The starting design was a minibinder of 78 residues, directed against a ferredoxin, or possibly one domain of it, from an unclassified Castellaniella. Every structure and binding outcome described here came from prediction, and none from measurement.

Target sequence: MYIILTSKPGVYSATIRIGGTPIETYQYLFYGRCKAVFSLVRIDADIKIDIVEDTPPHIRNVVSSKFLDHFDTLDEARAELNHLVHFGGLDAVLQRCEPSGAVA

Starting design: QSLMRIFLRAVRRVRRRGALRSPRTLRYEYDGETVEATVTQLDDGTIEVEIDPEDAPVLFSFDGEAGVPTMFLRRRRQ

Co-folded model of the target and the binder:
């Protein structure tokens, strides 16, 4: 099954330590600036997600993936991303990039 | 019926009404139970939605400037 992780550059990063395989990563671009990063991650069971704030003291929150939408296929996860990029009704695009292996 | 769908519905409701002057509690169905979503609008126009389906509150955020909904999944610490 697949989940979508969100990071917001300059604000927080969502990372996983174990139990998930990053498959695809997308930048949410608004007037050439990256306002969010979406990662499609394959999981076999619910995992723990580290949400780390980018500013000192870098507060860390640990949240279960059970609260996220789960998608049976990669195409269903991609369709959800397409919905999210259009939700605000503004000129934004998703640009695929290399999946991050490093913790943000 | 997902928490993301509840969040997005709450954001649409706030945007339709313009500004939200004080926190508002909305009720939704999640997994056969009624859950409460606490909606707050910050001074910069950001809409935050806190949903507590169990004893583990989850916070979502919508950045109205860039039009991006983000899953700011956070558990409150005691």
């Amino acid at each position: 099954m697949y989940i979508i992780l969100t990071s917001k550059p300059g604000v927080y990063s969502a990372t996983i330590r174990i139990g998930g395989t990053p498959i695809e990563t997308y930048q949410y671009l608004f007037y050439g600036r990256c306002k969010a990063v979406f990662s499609l991650v394959r999981i076999d069971a619910d995992i723990k997600i580290d949400i780390v704030e980018d500013t000192p003291p870098h507060i860390r929150n640990v949240v279960s993936s059970k609260f996220l939408d789960h998608f049976d296929t990669l195409d269903e996860a991609r369709a959800e991303l397409n919905h999210l990029v259009h939700f605000g009704g503004l000129d934004a695009v998703l640009q695929r990039c290399e999946p991050s292996g490093a913790v943000a | 019926q997902s928490l993301m769908r509840i969040f997005l519905r709450a954001v649409r409701r706030v945007r339709r009404r313009g500004a939200l002057r004080s926190p508002r509690t909305l009720r939704y169905e999640y997994d056969g139970e009624t859950v409460e979503a606490t909606v707050t609008q910050l001074d910069d126009g950001t809409i935050e939605v806190e949903i507590d389906p169990e004893d583990a509150p989850v916070l979502f955020s919508f950045d109205g400037e860039a039009g991006v909904p983000t899953m700011f999944l956070r558990r409150r610490r005691q």

The binder sat on the target mainly through its first helix and its fourth and fifth strands. From the helix, L3 rested on the target's F67, M4 on its L84, and L8, V11 and R12 on its F87, while R5 formed a salt bridge with its E80. The fourth strand placed V58 against the target's F67 and F62 against its F87. The fifth ran across the target's sheet, with V68 on the target's Y28 and F38, and F72 on its Y12 and I51.

Each mutant was built on the best design so far, called the reference, and compared with it. Every swap was made in the binder.

The first mutant combined L3E and R15E in the helix. L3 had lain against the target's F67, and R15 had hydrogen-bonded to the backbone of the target's G88. With both swaps, predicted binding deteriorated sharply, and the reference stayed. No reliable pose emerged. Glutamate is a poor partner for an aromatic ring and cannot donate a hydrogen bond as arginine does, so either swap could have been responsible.

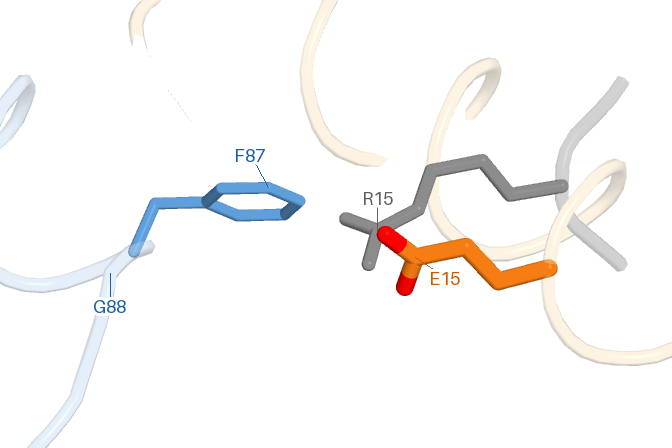
R15E beside the target's F87 and G88, with the old side chain in gray, the new one in orange and target residues in blue. Dashes in these pictures mark polar contacts in a single prediction; the text goes by what most predictions agree on, which may be fewer bonds.

S2Q lengthened a loop residue that touched and hydrogen-bonded to the target's D69. The prediction was that a binder taking on this swap would engage the target less well, so serine stayed. Glutamine only grazed D69 and made no hydrogen bond to it. A short hydroxyl side chain probably fitted the distance to that carboxylate better.

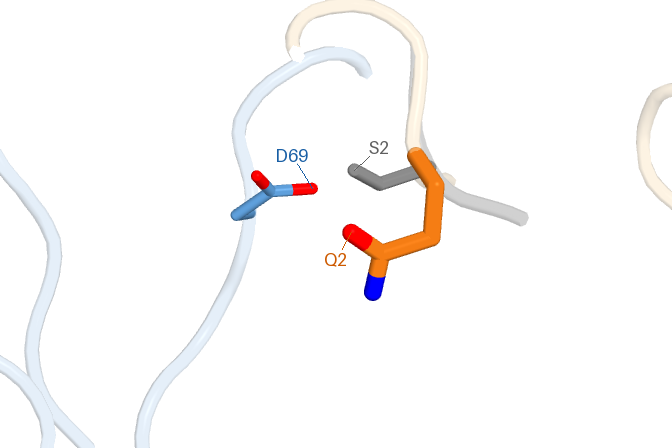
S2Q with the target's D69.

R77P changed a residue at the end of the fifth strand that had no lasting contact with the target. Upon this swap, the complex was predicted to form about as readily, and it was not kept. Proline made no lasting contact either, which probably explained the indifference.

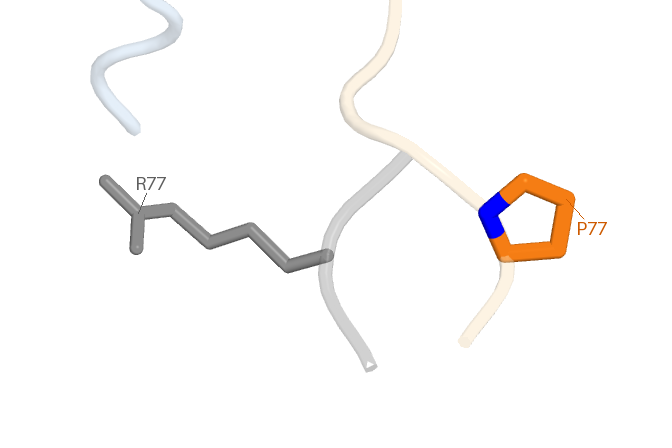
R77P, with the old binder laid onto the new pose and no target residue near enough to draw.

L3R came with E65M. Helix residue L3 touched the target's F67, while loop residue E65 only brushed its F30 and L90. Predicted binding fell far below the reference, and the pair was dropped. The mutant could not be placed with confidence. Both charges had now been tried at position 3, which suggested a need for a nonpolar side chain, although each had come with a second swap.

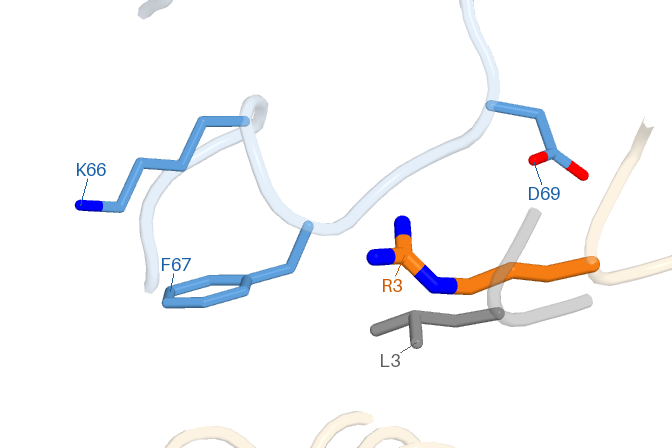
L3R near the target's K66, F67 and D69.

M4Y and F72L put a ring into the helix and took one out of the fifth strand. M4 had touched the target's L84, and F72 its Y12 and I51. Engagement was expected to be enhanced, and this mutant became the reference. Y4 lay against the target's L68 and L84, and its backbone hydrogen-bonded to that of the target's F67. L72 settled on the target's V63. The binder's V68 also picked up the target's A36, while its P69 left L84. Better filling of this nonpolar surface was a plausible reason, but the credit belonged to the pair.

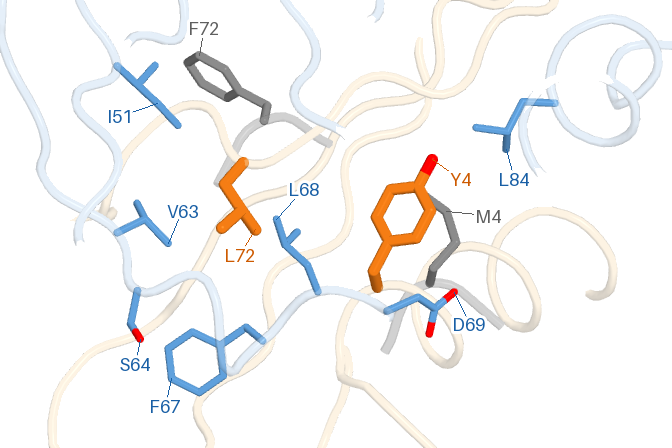
M4Y and F72L among the target's I51, V63, F67, L68 and L84.

The next mutant carried A66W and M71H. Loop residue A66 touched the target's F30 and K35 and made a backbone hydrogen bond to its Y28. In the fifth strand, M71 touched the target's L5, T6 and L68, with a backbone bond to its Y12. The complex was predicted to form much less readily, and neither swap was kept. W66 retained alanine's contacts, while H71 gained a hydrogen bond to T6 but lost L68. Nearby, the binder's G67 lost its backbone bond to Y28, and its V68 lost A36. One or both rings may have pushed the strand out of position.

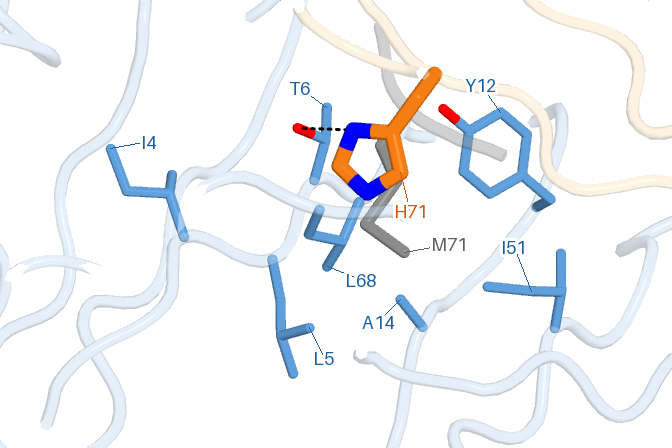
M71H with the target's L5, T6, Y12, I51 and L68.

Y4Q and P69N introduced two amides. Y4 had covered the target's L68 and L84 and bonded to its F67 through the backbone, and P69, in the fifth strand, had rested on the target's F87. Computed binding deteriorated greatly versus the reference, which stood. There was no dependable pose to inspect. Polar groups probably suited these greasy partners poorly, though the two effects could not be separated.

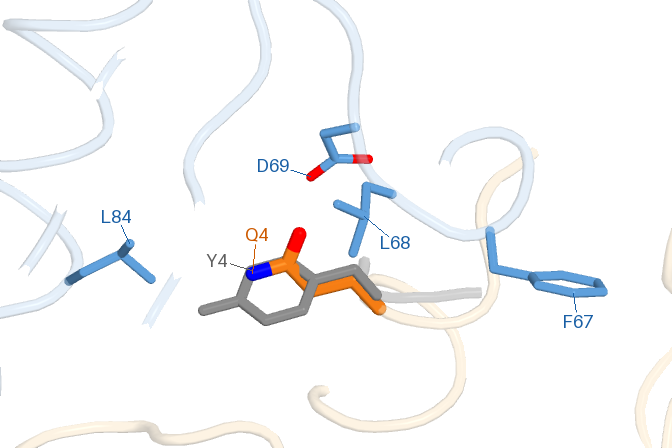
Y4Q beside the target's F67, L68, D69 and L84.

P57A was paired with R75Q. P57, in the fourth strand, had no regular target contact, and R75, in the fifth, made a backbone hydrogen bond to the target's N61. With these swaps the binder was expected to engage the target better, and both were carried forward. A57 stayed clear of the target, whereas Q75 lay on the target's V63 and F67 and hydrogen-bonded to the backbone of its S64. The binder's M71 gained the target's I51 and its L72 gained F67, although a few contacts elsewhere lapsed. Glutamine offered the more visible explanation, but removing a proline could also have relaxed the binder's sheet.

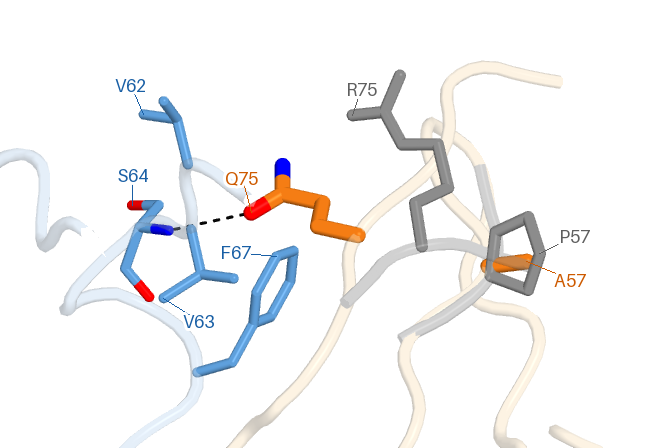
R75Q and P57A with the target's V62, V63, S64 and F67, the old binder laid onto the new pose.

E65D shortened the loop residue that skimmed the target's F30 and L90, and L73F enlarged a fifth-strand residue resting on the target's Y12. Upon these swaps, the modelled complex formed less readily, so the reference was retained. D65 remained marginal, and F73 met the target's I51 instead of Y12. The binder's R74 gained a salt bridge to the target's E53, but its L72 and Q75 both lost the target's F67, and its M71 lost I51. The larger ring may have shifted its neighbours at a cost the salt bridge did not repay.

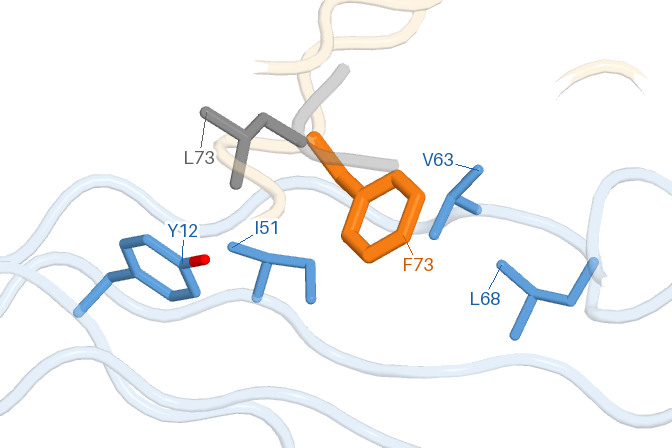
L73F among the target's Y12, I51, V63 and L68.

L8E came with L73M. In the helix, L8 touched the target's L84 and F87, while L73 still lay on its Y12. Predicted binding dropped steeply, and the pair was discarded. No trustworthy pose was found. Burying a carboxylate between leucine and phenylalanine seemed the likelier cause, although methionine was never tested alone.

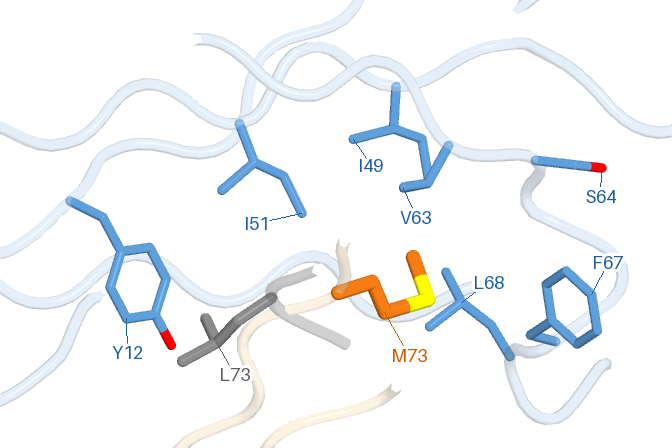
L73M with the target's Y12, I49, I51, V63 and L68.

M71G removed a fifth-strand side chain that reached the target's L5, T6, I49, I51 and L68. Engagement was predicted to be enhanced, and the mutant became the new reference. Glycine itself hardly met the target's T6 and Y12. However, the binder's T70 gained contact with the target's K8 and a backbone hydrogen bond to its Y12, and the binder's P69 returned to L84. The helix gave something up: Y4 left the target's L84, and L3 and R15 lost hydrogen bonds to the target's backbone. Removing bulk may have let the strand seat better, a reading consistent with the earlier histidine mutant. A side chain with many contacts was not necessarily helping.

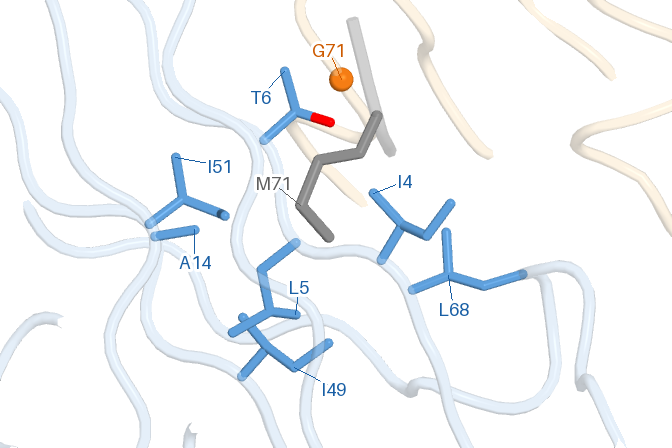
M71G with the target's L5, T6, I49, I51 and L68.

V11F enlarged a helix residue on the target's F87. With it, Q75N shortened the residue that touched the target's V63 and F67 and bonded to its S64 backbone. The complex was predicted to form far less readily, and the reference held. The pose became uncertain. Phenylalanine may have crowded F87, or asparagine may have fallen short of S64, or both.

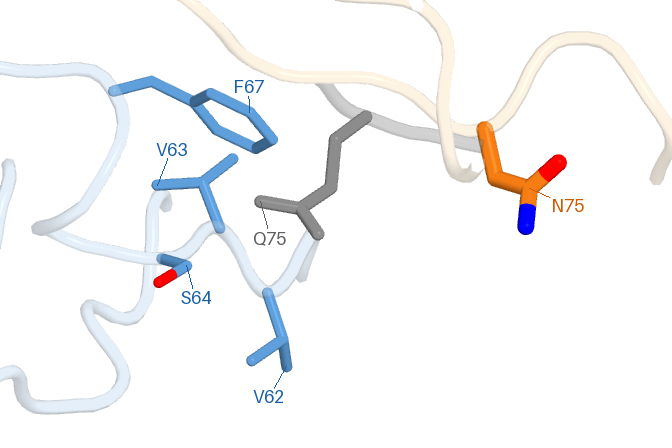
Q75N with the target's V62, V63, S64 and F67, the mutant laid onto the earlier design's pose.

P53L altered a third-strand residue that had touched the target's F67 at the start but no longer did so steadily. Predicted binding improved over the reference, and the swap was kept. Leucine reached F67, with no other contact gained or lost. The longer nonpolar side chain probably helped by covering more of that ring.

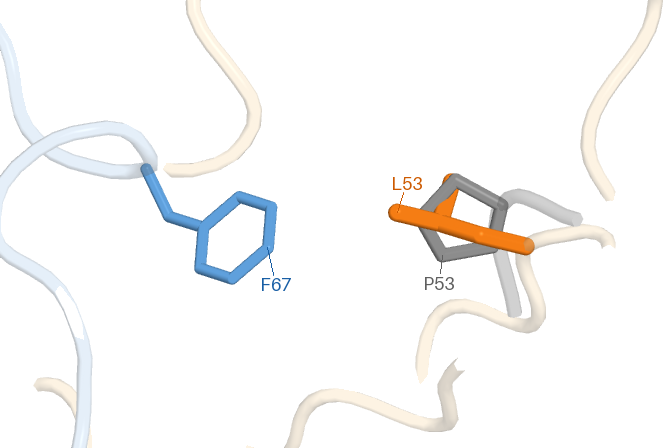
P53L beside the target's F67.

R12Q replaced a helix arginine lying against the target's F87. Engagement was expected to be roughly preserved, and the reference did not change. Glutamine scarcely reached the ring, which suggested that this contact contributed little.

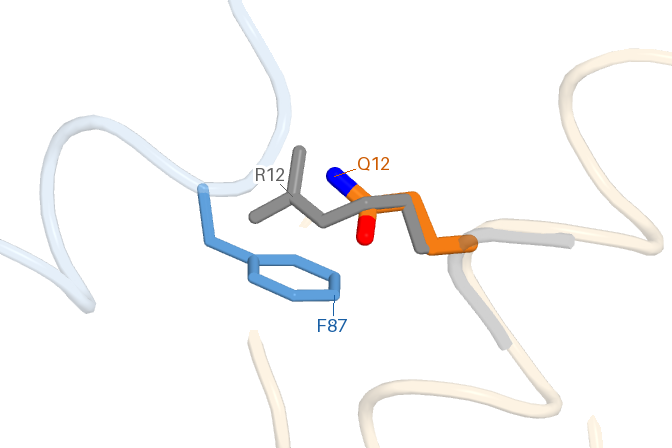
R12Q beside the target's F87.

F62D and E65F came together. F62, in the fourth strand, rested on the target's F87, and loop residue E65 lightly brushed its F30 and L90. Upon these swaps, the modelled complex formed much less readily, and they were set aside. F65 did settle on the target's F30 and K35, and the binder's A66 and T70 gained contacts. But D62 held no lasting contact, and the binder's L8, V11 and R12 all came away from F87. The breakup of that cluster, plausibly caused by the aspartate, seemed to outweigh the gains.

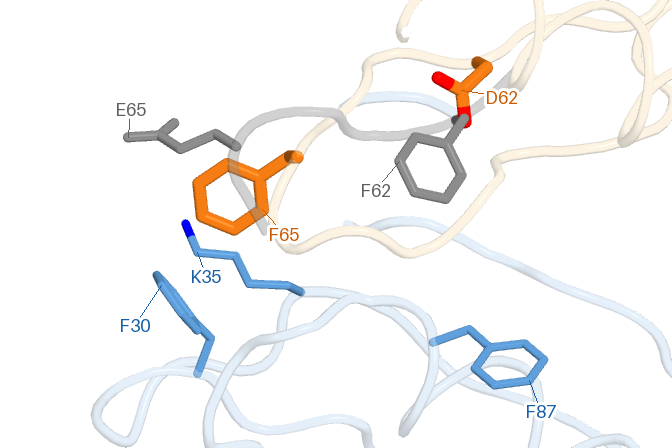
E65F and F62D with the target's F30, K35 and F87.

R12K exchanged the arginine on the target's F87 for another positive residue. Computed binding held about steady, and arginine stayed. Like glutamine, lysine only skimmed the ring, so neither the charge nor the close contact appeared to matter much here.

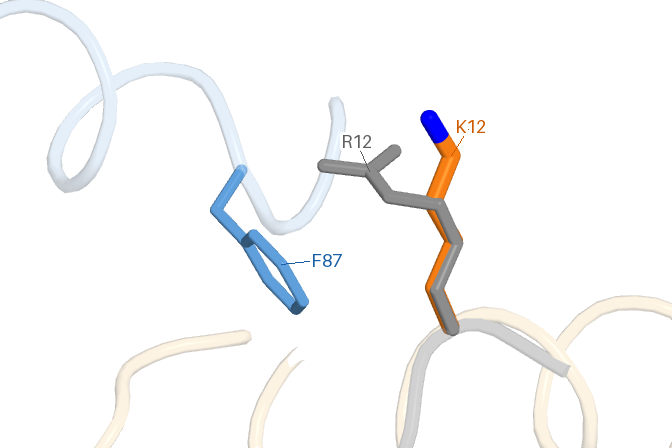
R12K beside the target's F87.

L72R put a charge into the fifth strand, where leucine lay on the target's V63 and L68. The binder's engagement was predicted to be badly impaired, and leucine remained. Arginine turned toward the target's Y12 and formed a salt bridge with its E53. Some contacts appeared elsewhere, but the binder's T70 lost a hydrogen bond to Y12, its L73 left Y12, and its P69 traded the target's L84 for F87. The salt bridge apparently could not make up for leaving the nonpolar patch and disturbing the strand.

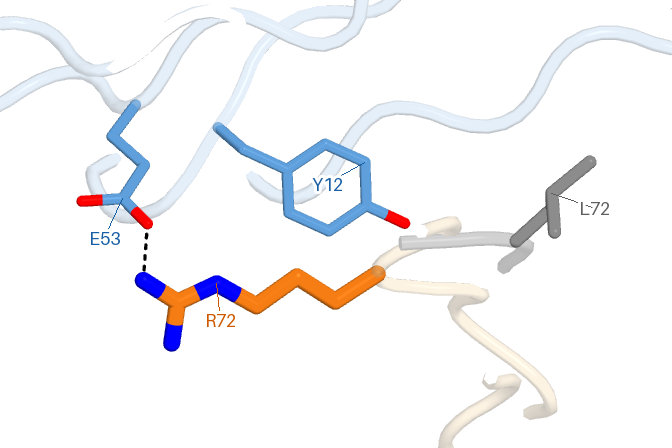
L72R with the target's Y12 and E53, the old binder laid onto the new pose.

The best design overall was therefore the reference reached with P53L, carrying M4Y, P53L, P57A, M71G, F72L and R75Q. It was predicted to bind far better than the start, with a confidently modelled interface.

Final design: QSLYRIFLRAVRRVRRRGALRSPRTLRYEYDGETVEATVTQLDDGTIEVEIDLEDAAVLFSFDGEAGVPTGLLRQRRQ

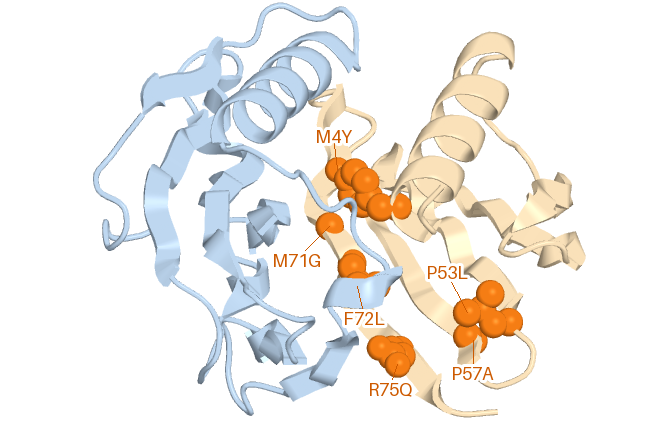
The whole final complex, with the target in pale blue, the binder in pale orange and side chains that differ from the start as orange spheres.

Taken together, the predictions favored nonpolar cover for two phenylalanines on the target. Its F67 was met by the binder's L3, V58 and L53, with Y4 alongside on the target's L68. Its F87 was met by the binder's L8, V11 and F62, while position 12 accepted arginine, lysine or glutamine. Along the fifth strand, the favored arrangement had V68 on the target's Y28, A36 and F38, P69 on its L84, glycine at 71, leucine at 72 against its V63 and L68, and leucine at 73 against its Y12. Polar groups served where they had a partner within reach: S2 at the target's D69, R5 at its D69 and E80, T70 at its Y12, and Q75 at its S64 backbone.

The predictions disfavored charge at binder position 72, even with a new salt bridge, and a longer amide at position 2. On the weaker evidence of paired swaps, they also disfavored charge at 3, 8 and 62, a reversed charge at 15, amides at 4 and 69, larger rings at 11, 66, 71 and 73, and a shorter amide at 75.